Researcher: What kind of surface does this 72-residue minibinder cover? Its target is a nuclear transport factor 2 family protein from Actinomycetes, possibly a single domain of it.

Target: MTAITGSAQKIADEFVRAWLGGNIDEALSFVSEGIVCEAPNGRFEGLERYRQFLEPFTSTLISSSVIGVLGDDTHAATVYTTETPFAKDFRGIDYLTLENGKITHILSVFDLSPLIQAGGNPQH

Starting binder: SVELIEKLPEELKEKVKEALKEGKNEEAYRIIEKKIEELKKEIKKVKNFKEYKEIAGKLFLLIVIFQMIQNQ

Predicted starting complex, target first:
Amino acid sequence: MTAITGSAQKIADEFVRAWLGGNIDEALSFVSEGIVCEAPNGRFEGLERYRQFLEPFTSTLISSSVIGVLGDDTHAATVYTTETPFAKDFRGIDYLTLENGKITHILSVFDLSPLIQAGGNPQH
Amino acid sequence: SVELIEKLPEELKEKVKEALKEGKNEEAYRIIEKKIEELKKEIKKVKNFKEYKEIAGKLFLLIVIFQMIQNQ
């Protein structure tokens, strides 16, 4: 019997709402110290590297919405949309693996093209 | 890679290319890191929401490009 039944979806919901809301420390409280995040812009291992991936993006958010959270006891997907200075509708999906109540792996999926085209100069 | 270097902001691009041509890879990374730190300092001085988000956007995009360069 697991200690957390239905827990990946519930934790994923709290996690995505925390970081979309700018509460990075709260979001990281759900994340294992051994976290591995794989994303279009790199592979980020450990809490510090993952924070460096996540926090700069969250600081850009003009608005955000959770489209959906789906999952079971071990895996979840969070689907979200954001408004940022570089895109009015920047969407992403995180596929989360949980172990012992903590997120241990994140596969982050988002369109890299608008980020690269802006080149650190978000005029559009 | 070379294609990612071309996506850097224009004011950094030539300096980074020059450092790489001289085999100074750590200096090339330091040039980018210095600009990132400058933007971090600049954003702390901003009081206007619109200006803050514009600088945050520049900072994020530069960080994304740098991370991709480092993971090549």

Modeller: It covers a largely hydrophobic patch formed by target P56, F57, F86, L112, L115 and I116, with polar N41, S59 and T60 at its edges. The binder's fourth helix lies across it, presenting F60, L61, I63, V64 and M68, while binder K53 and Q67 supply hydrogen bonds. All the structures and outcomes here come from computation rather than measurement.

Researcher: The first step makes F60Y and L61F in the binder. What happens?

Modeller: There is a large predicted gain. Y60 keeps the phenylalanine's contacts with target P56, F57, T60, F86 and L115. Position 61 stays against target L115 but trades F86 and A118 for I116, G119 and G120. A flat ring may suit the exposed backbone of those glycines, though neither mutation can be credited alone. Both carry forward.

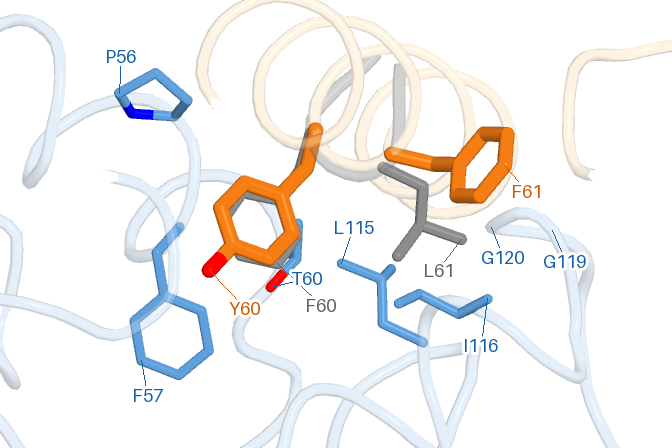
F60Y and L61F, with old side chains in gray, new ones in orange, and target residues including P56, F57, L115 and I116 in blue. Here and below, any dashes link polar atoms that lie close in one sampled model; the discussion ignores those that don't recur across predictions.

Researcher: What about G57T with V64Q, on the same helix?

Modeller: The predicted effect is strongly negative, and the binder has no reliable placement. G57 only grazes target T60, L115 and G120, while V64 rests against target L112 and L115. Threonine may crowd the first site, or glutamine may be too polar for the second. Neither is kept.

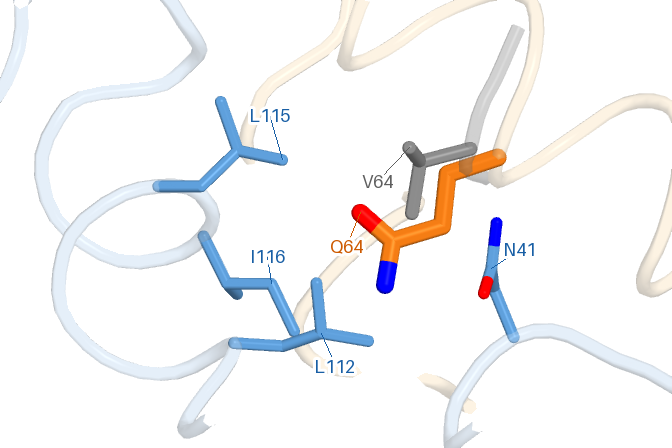
V64Q overlaid on the earlier pose, with target N41, L112, L115 and I116.

Researcher: And K7F, in a loop, with K53R in the fourth helix?

Modeller: A large predicted loss, with no dependable pose, so both lysines stay. K7 lightly touches target I116 and Q117. K53 lies against target T60 and L61 and hydrogen bonds to the target backbone at S59 and L61. Arginine preserves the charge, but its broader tip might not fit there; the new phenylalanine could also be responsible.

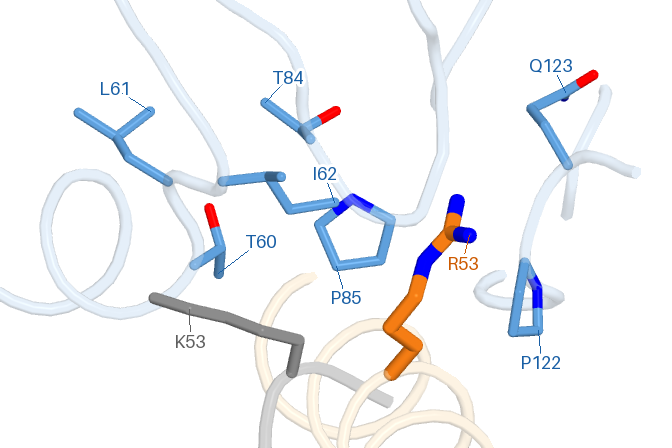
K53R near target T60, L61, I62 and P85.

Researcher: How does I63Y fare by itself?

Modeller: Its predicted effect is positive, and it joins the best design so far. Both side chains contact target P56, but an aromatic face often stacks well on proline, which may explain the gain. Contacts also shift elsewhere: binder L4 now meets target I116, while binder F61 leaves it.

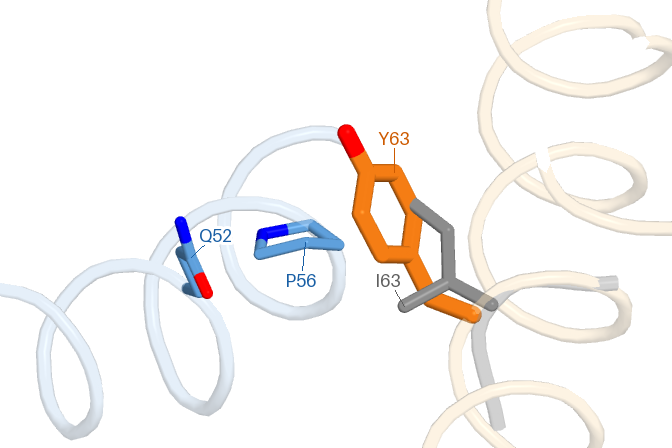
I63Y beside target Q52 and P56.

Researcher: What does S1D do at the binder's N-terminus?

Modeller: The predicted effect is about neutral. Neither serine nor aspartate keeps in contact with the target, so the added charge has no evident partner there. Serine stays.

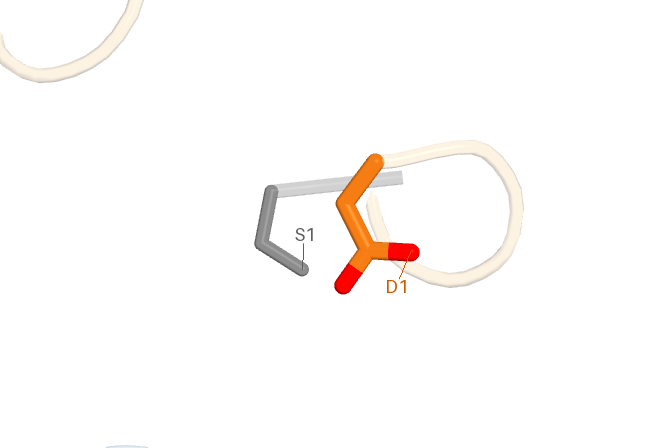
S1D, with no target residue near enough to be drawn.

Researcher: The next step pairs E3R, in the first helix, with F61Y.

Modeller: That gives a predicted gain, and both are kept. Y61 holds on to target L115 and G119 and picks up I116 in place of G120. It retains the ring and adds a hydroxyl that could suit the edge of the patch. Position 3 reverses charge but stays peripheral, brushing target I116 and now Q117. Their contributions cannot be separated.

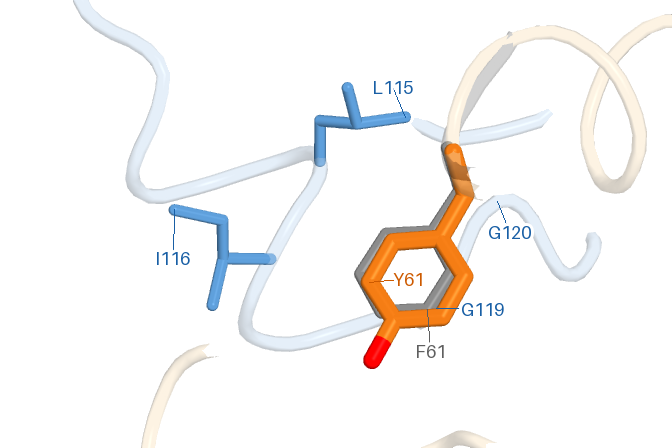
F61Y with target L115, I116, G119 and G120.

Researcher: What comes of K53F with K58T?

Modeller: Against the best design so far, the predicted loss is large, and the binding pose is uncertain. Phenylalanine's side chain cannot donate hydrogen bonds to the target backbone at S59 and L61 as lysine's can. That is a plausible cause, although K58, which skims target G119, G120 and N121, changes too. The pair is dropped.

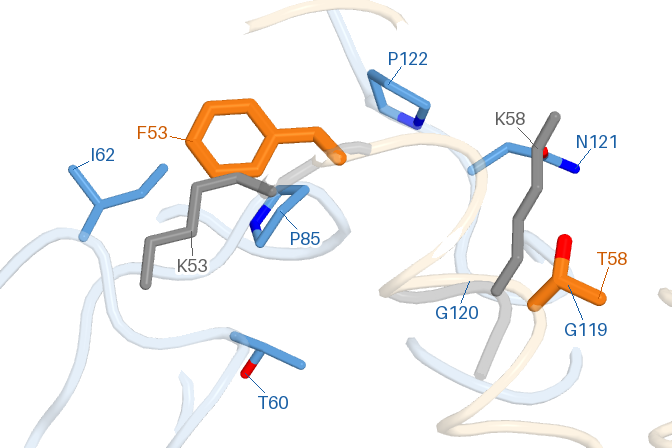
K53F and K58T overlaid on the earlier pose, near target T60, P85, G120 and N121.

Researcher: And Y61L, restoring the starting residue?

Modeller: The predicted effect is strongly negative, so tyrosine stays. Y61 lies across target L115, I116 and G119, whereas leucine hardly reaches L115. Hydrophobicity alone seems insufficient here; the ring's reach and flat shape probably matter.

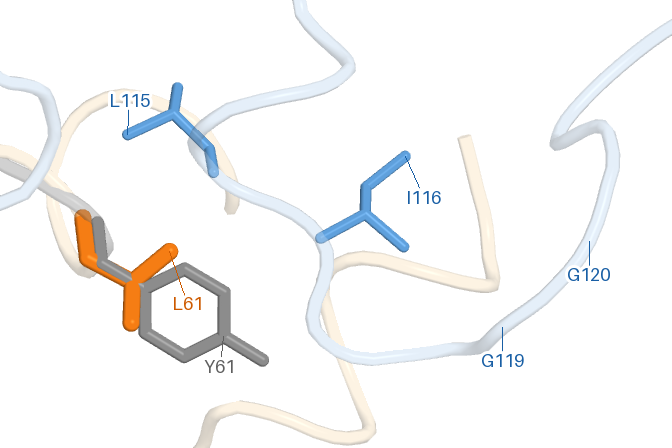
Y61L beside target L115, I116, G119 and G120.

Researcher: What about the reversion Y63I?

Modeller: It brings a large predicted loss and is discarded. Isoleucine still contacts target P56, but binder K53 loses its hydrogen bond to target S59 and its packing against T60. Tyrosine is favored in both directions of this swap, perhaps because it helps seat the whole helix.

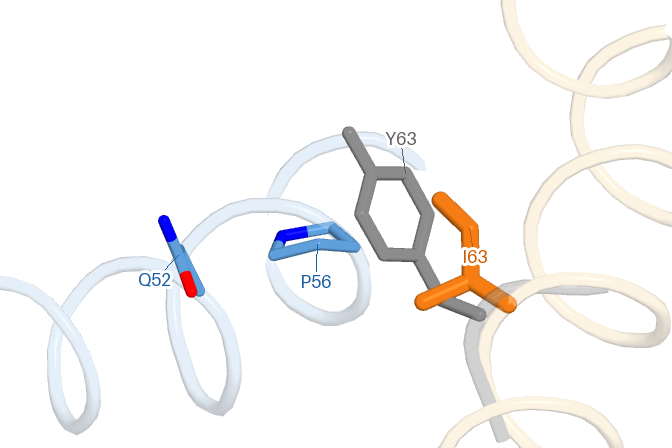
Y63I next to target Q52 and P56.

Researcher: How do Y61T and Q67Y do together?

Modeller: They produce a large predicted loss, without a trustworthy pose, and neither is retained. Threonine removes the ring from target L115, I116 and G119. Q67 rests on target F44 and hydrogen bonds to N41 and the backbone of Q52, an arrangement a bulky tyrosine may not reproduce. Either mutation could account for the result.

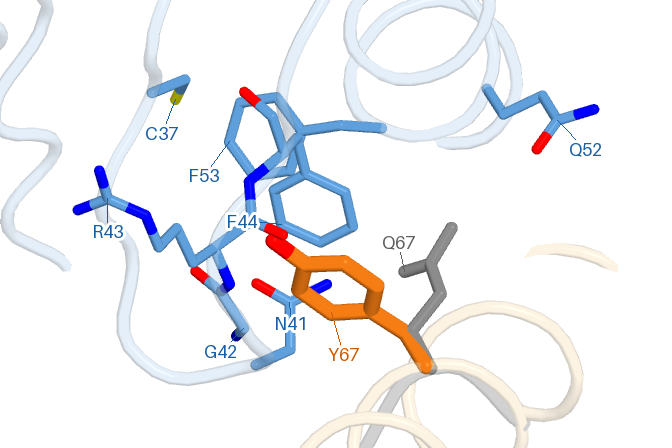
Q67Y overlaid on the earlier pose, with target N41, F44, Q52 and F53.

Researcher: What does N71L do, near the binder's C-terminus?

Modeller: Its predicted effect is sharply negative, leaving the binder's placement unresolved. N71 makes only glancing contact with target N41, G42 and R43. Leucine may be ill suited to that polar edge, but such light contacts do not explain the size of the loss. Asparagine stays.

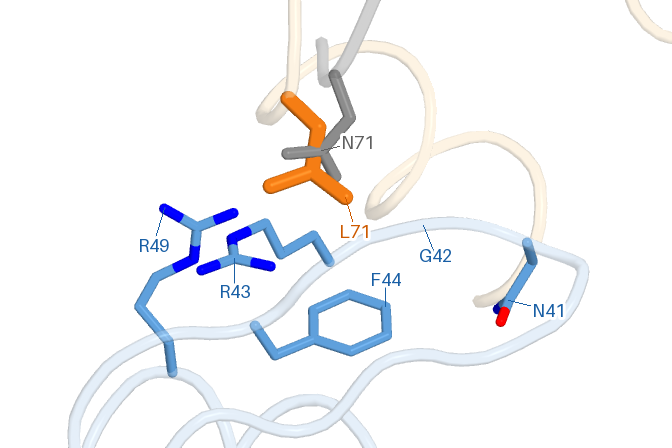
N71L near target N41, G42, R43 and F44.

Researcher: And N71A combined with L4F?

Modeller: That is a large predicted loss too, so both are set aside. In the first helix, L4 sits against target I116, whereas F4 finds no lasting contact. A71 just brushes target G42. Losing the leucine's packing or the asparagine's polar group could each contribute.

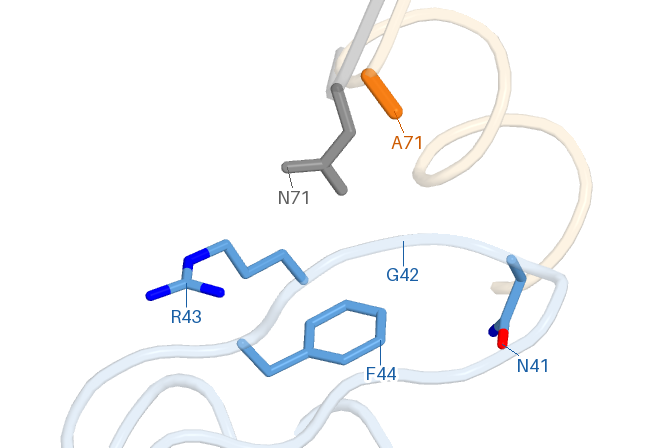
N71A with target N41, G42, R43 and F44.

Researcher: What happens with Y60V?

Modeller: The predicted effect is strongly negative, and no clear pose emerges. Y60 occupies the middle of the patch, among target P56, F57, T60, F86 and L115. Valine is probably too short to span them, and its branching is less favorable in a helix. Tyrosine is retained.

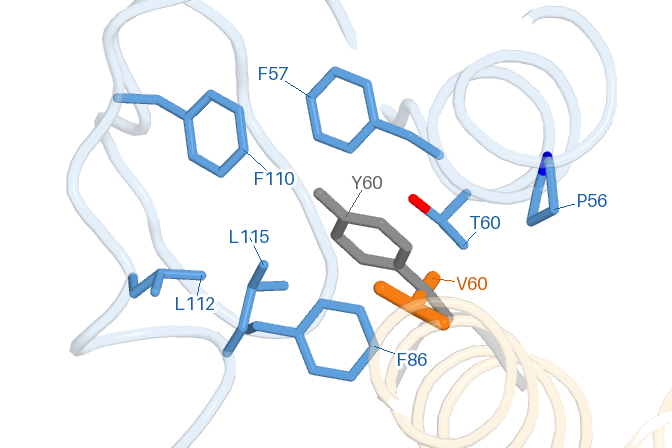
Y60V among target P56, F57, T60, F86 and L115.

Researcher: How about Y60F with Q70Y?

Modeller: The pair gives a large predicted loss, cannot be placed reliably, and is dropped. Position 60 loses only its hydroxyl, while position 70, in faint contact with target R49, gains a bulky ring. The starting design adopts a pose with F60, so this step does not establish that the hydroxyl is essential.

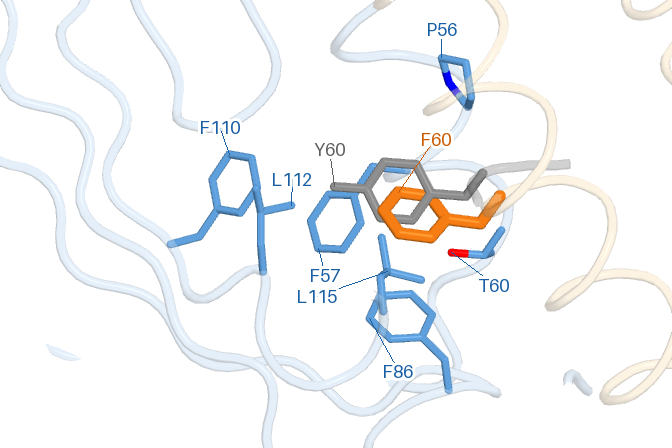
Y60F with target P56, F57, T60, F86 and L115.

Researcher: And Y60R alone?

Modeller: A large predicted loss follows, again with no settled pose. Arginine has length, but it would put a charge where the ring meets hydrophobic target F57, F86 and L115. Burying that charge is likely to be costly. Y60 stays.

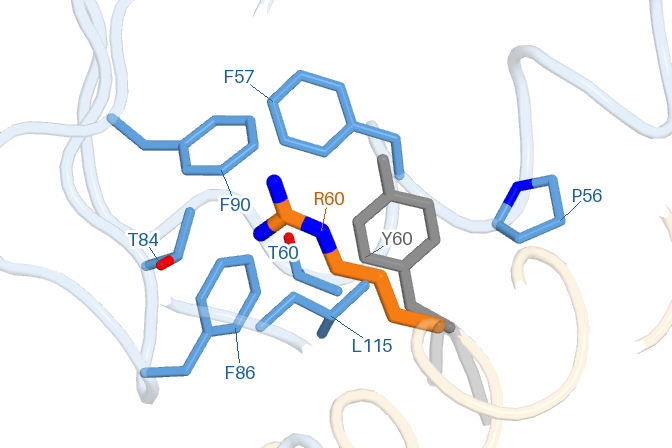
Y60R overlaid on the earlier pose, among target P56, F57, F86 and L115.

Researcher: What is the effect of Q70D?

Modeller: The predicted effect is strongly negative, so glutamine stays. Q70 scarcely touches target R49, whereas D70 forms a salt bridge with it, so the contacts do not explain the loss. Aspartate's low helix propensity, or the cost of stripping water from the charges, might outweigh the pairing.

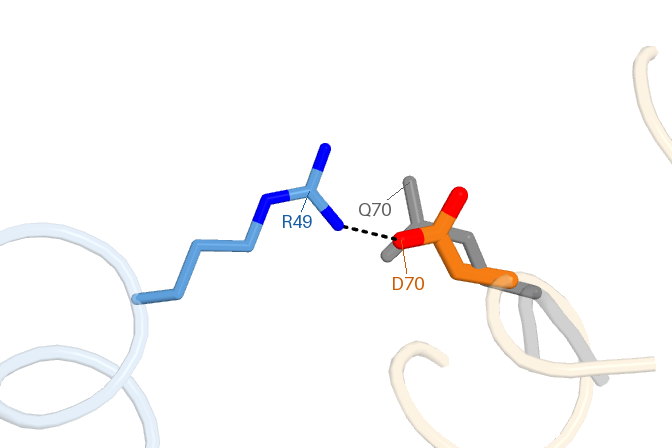
Q70D beside target R49.

Researcher: What about K58N with Y61Q?

Modeller: There is a large predicted loss, and neither carries forward. N58 loses the lysine's light touch on the target loop. Q61 keeps target L115, exchanges I116 and G119 for F86 and A118, and hydrogen bonds to the backbone of P114. The pose shifts, with binder L4 leaving target I116 and binder K7 leaving Q117 and G119. The new hydrogen bond apparently does not compensate.

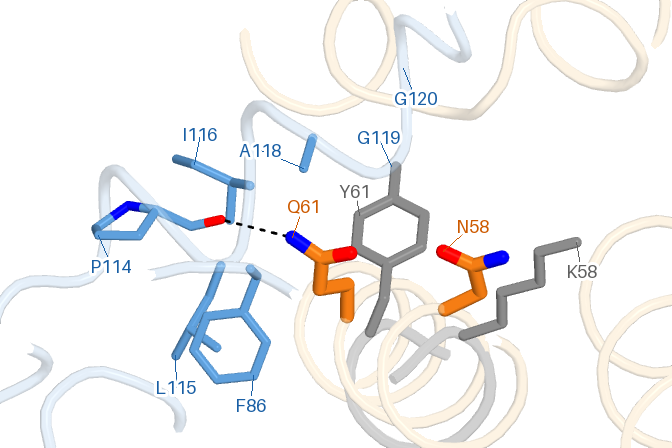
Y61Q and K58N near target F86, P114, L115, A118 and G119.

Researcher: How does Y61W fare?

Modeller: Its predicted effect is strongly negative, with no convincing pose, and it is not kept. Tryptophan is aromatic, but its fused rings may be too large for the space tyrosine occupies against target L115, I116 and G119.

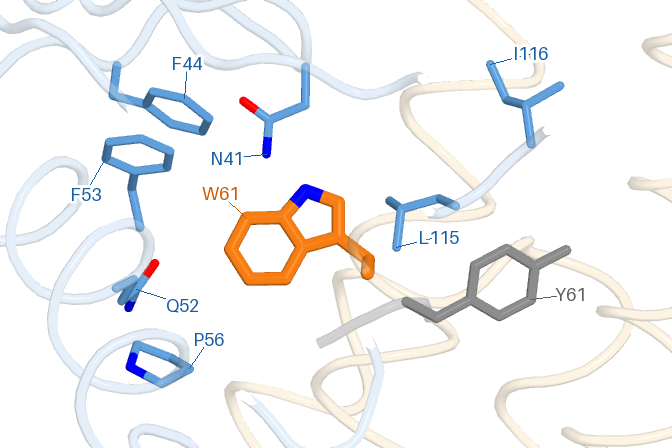
Y61W with target N41, F44, P56, L115 and I116.

Researcher: Which design is best overall?

Modeller: The one from the sixth step, carrying E3R, F60Y, L61Y and I63Y relative to the start. It shows a large predicted gain over the starting binder, and its interface is modelled with confidence.

Final binder: SVRLIEKLPEELKEKVKEALKEGKNEEAYRIIEKKIEELKKEIKKVKNFKEYKEIAGKLYYLYVIFQMIQNQ

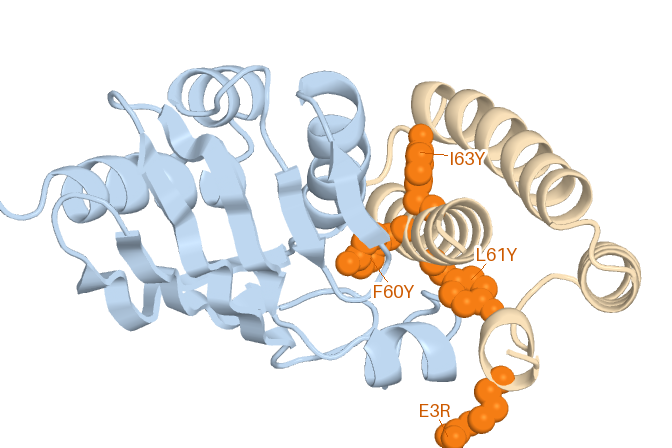
The whole final complex, with the target in pale blue, the binder in pale orange and the side chains that differ from the start as orange spheres.

Researcher: So what does this target want from a binder?

Modeller: The predictions favor a helix carrying three tyrosines: Y60 in the hydrophobic center around target F57 and F86, Y61 across target L115, I116 and G119, and Y63 against target P56. Around them, the favored design keeps aliphatic V64 on target L112 and L115, and L4 on target I116. Binder K53 and Q67 provide hydrogen bonds at opposite ends of the patch. Those four supporting positions change only in pairs of mutations, so their individual needs are less certain.

The predictions argue against valine or arginine at binder position 60, leucine or tryptophan at 61, and isoleucine at 63, suggesting that ring size and shape matter beyond hydrophobicity. At the polar edge they favor keeping the neutral amides Q70 and N71, even when a replacement offers a salt bridge.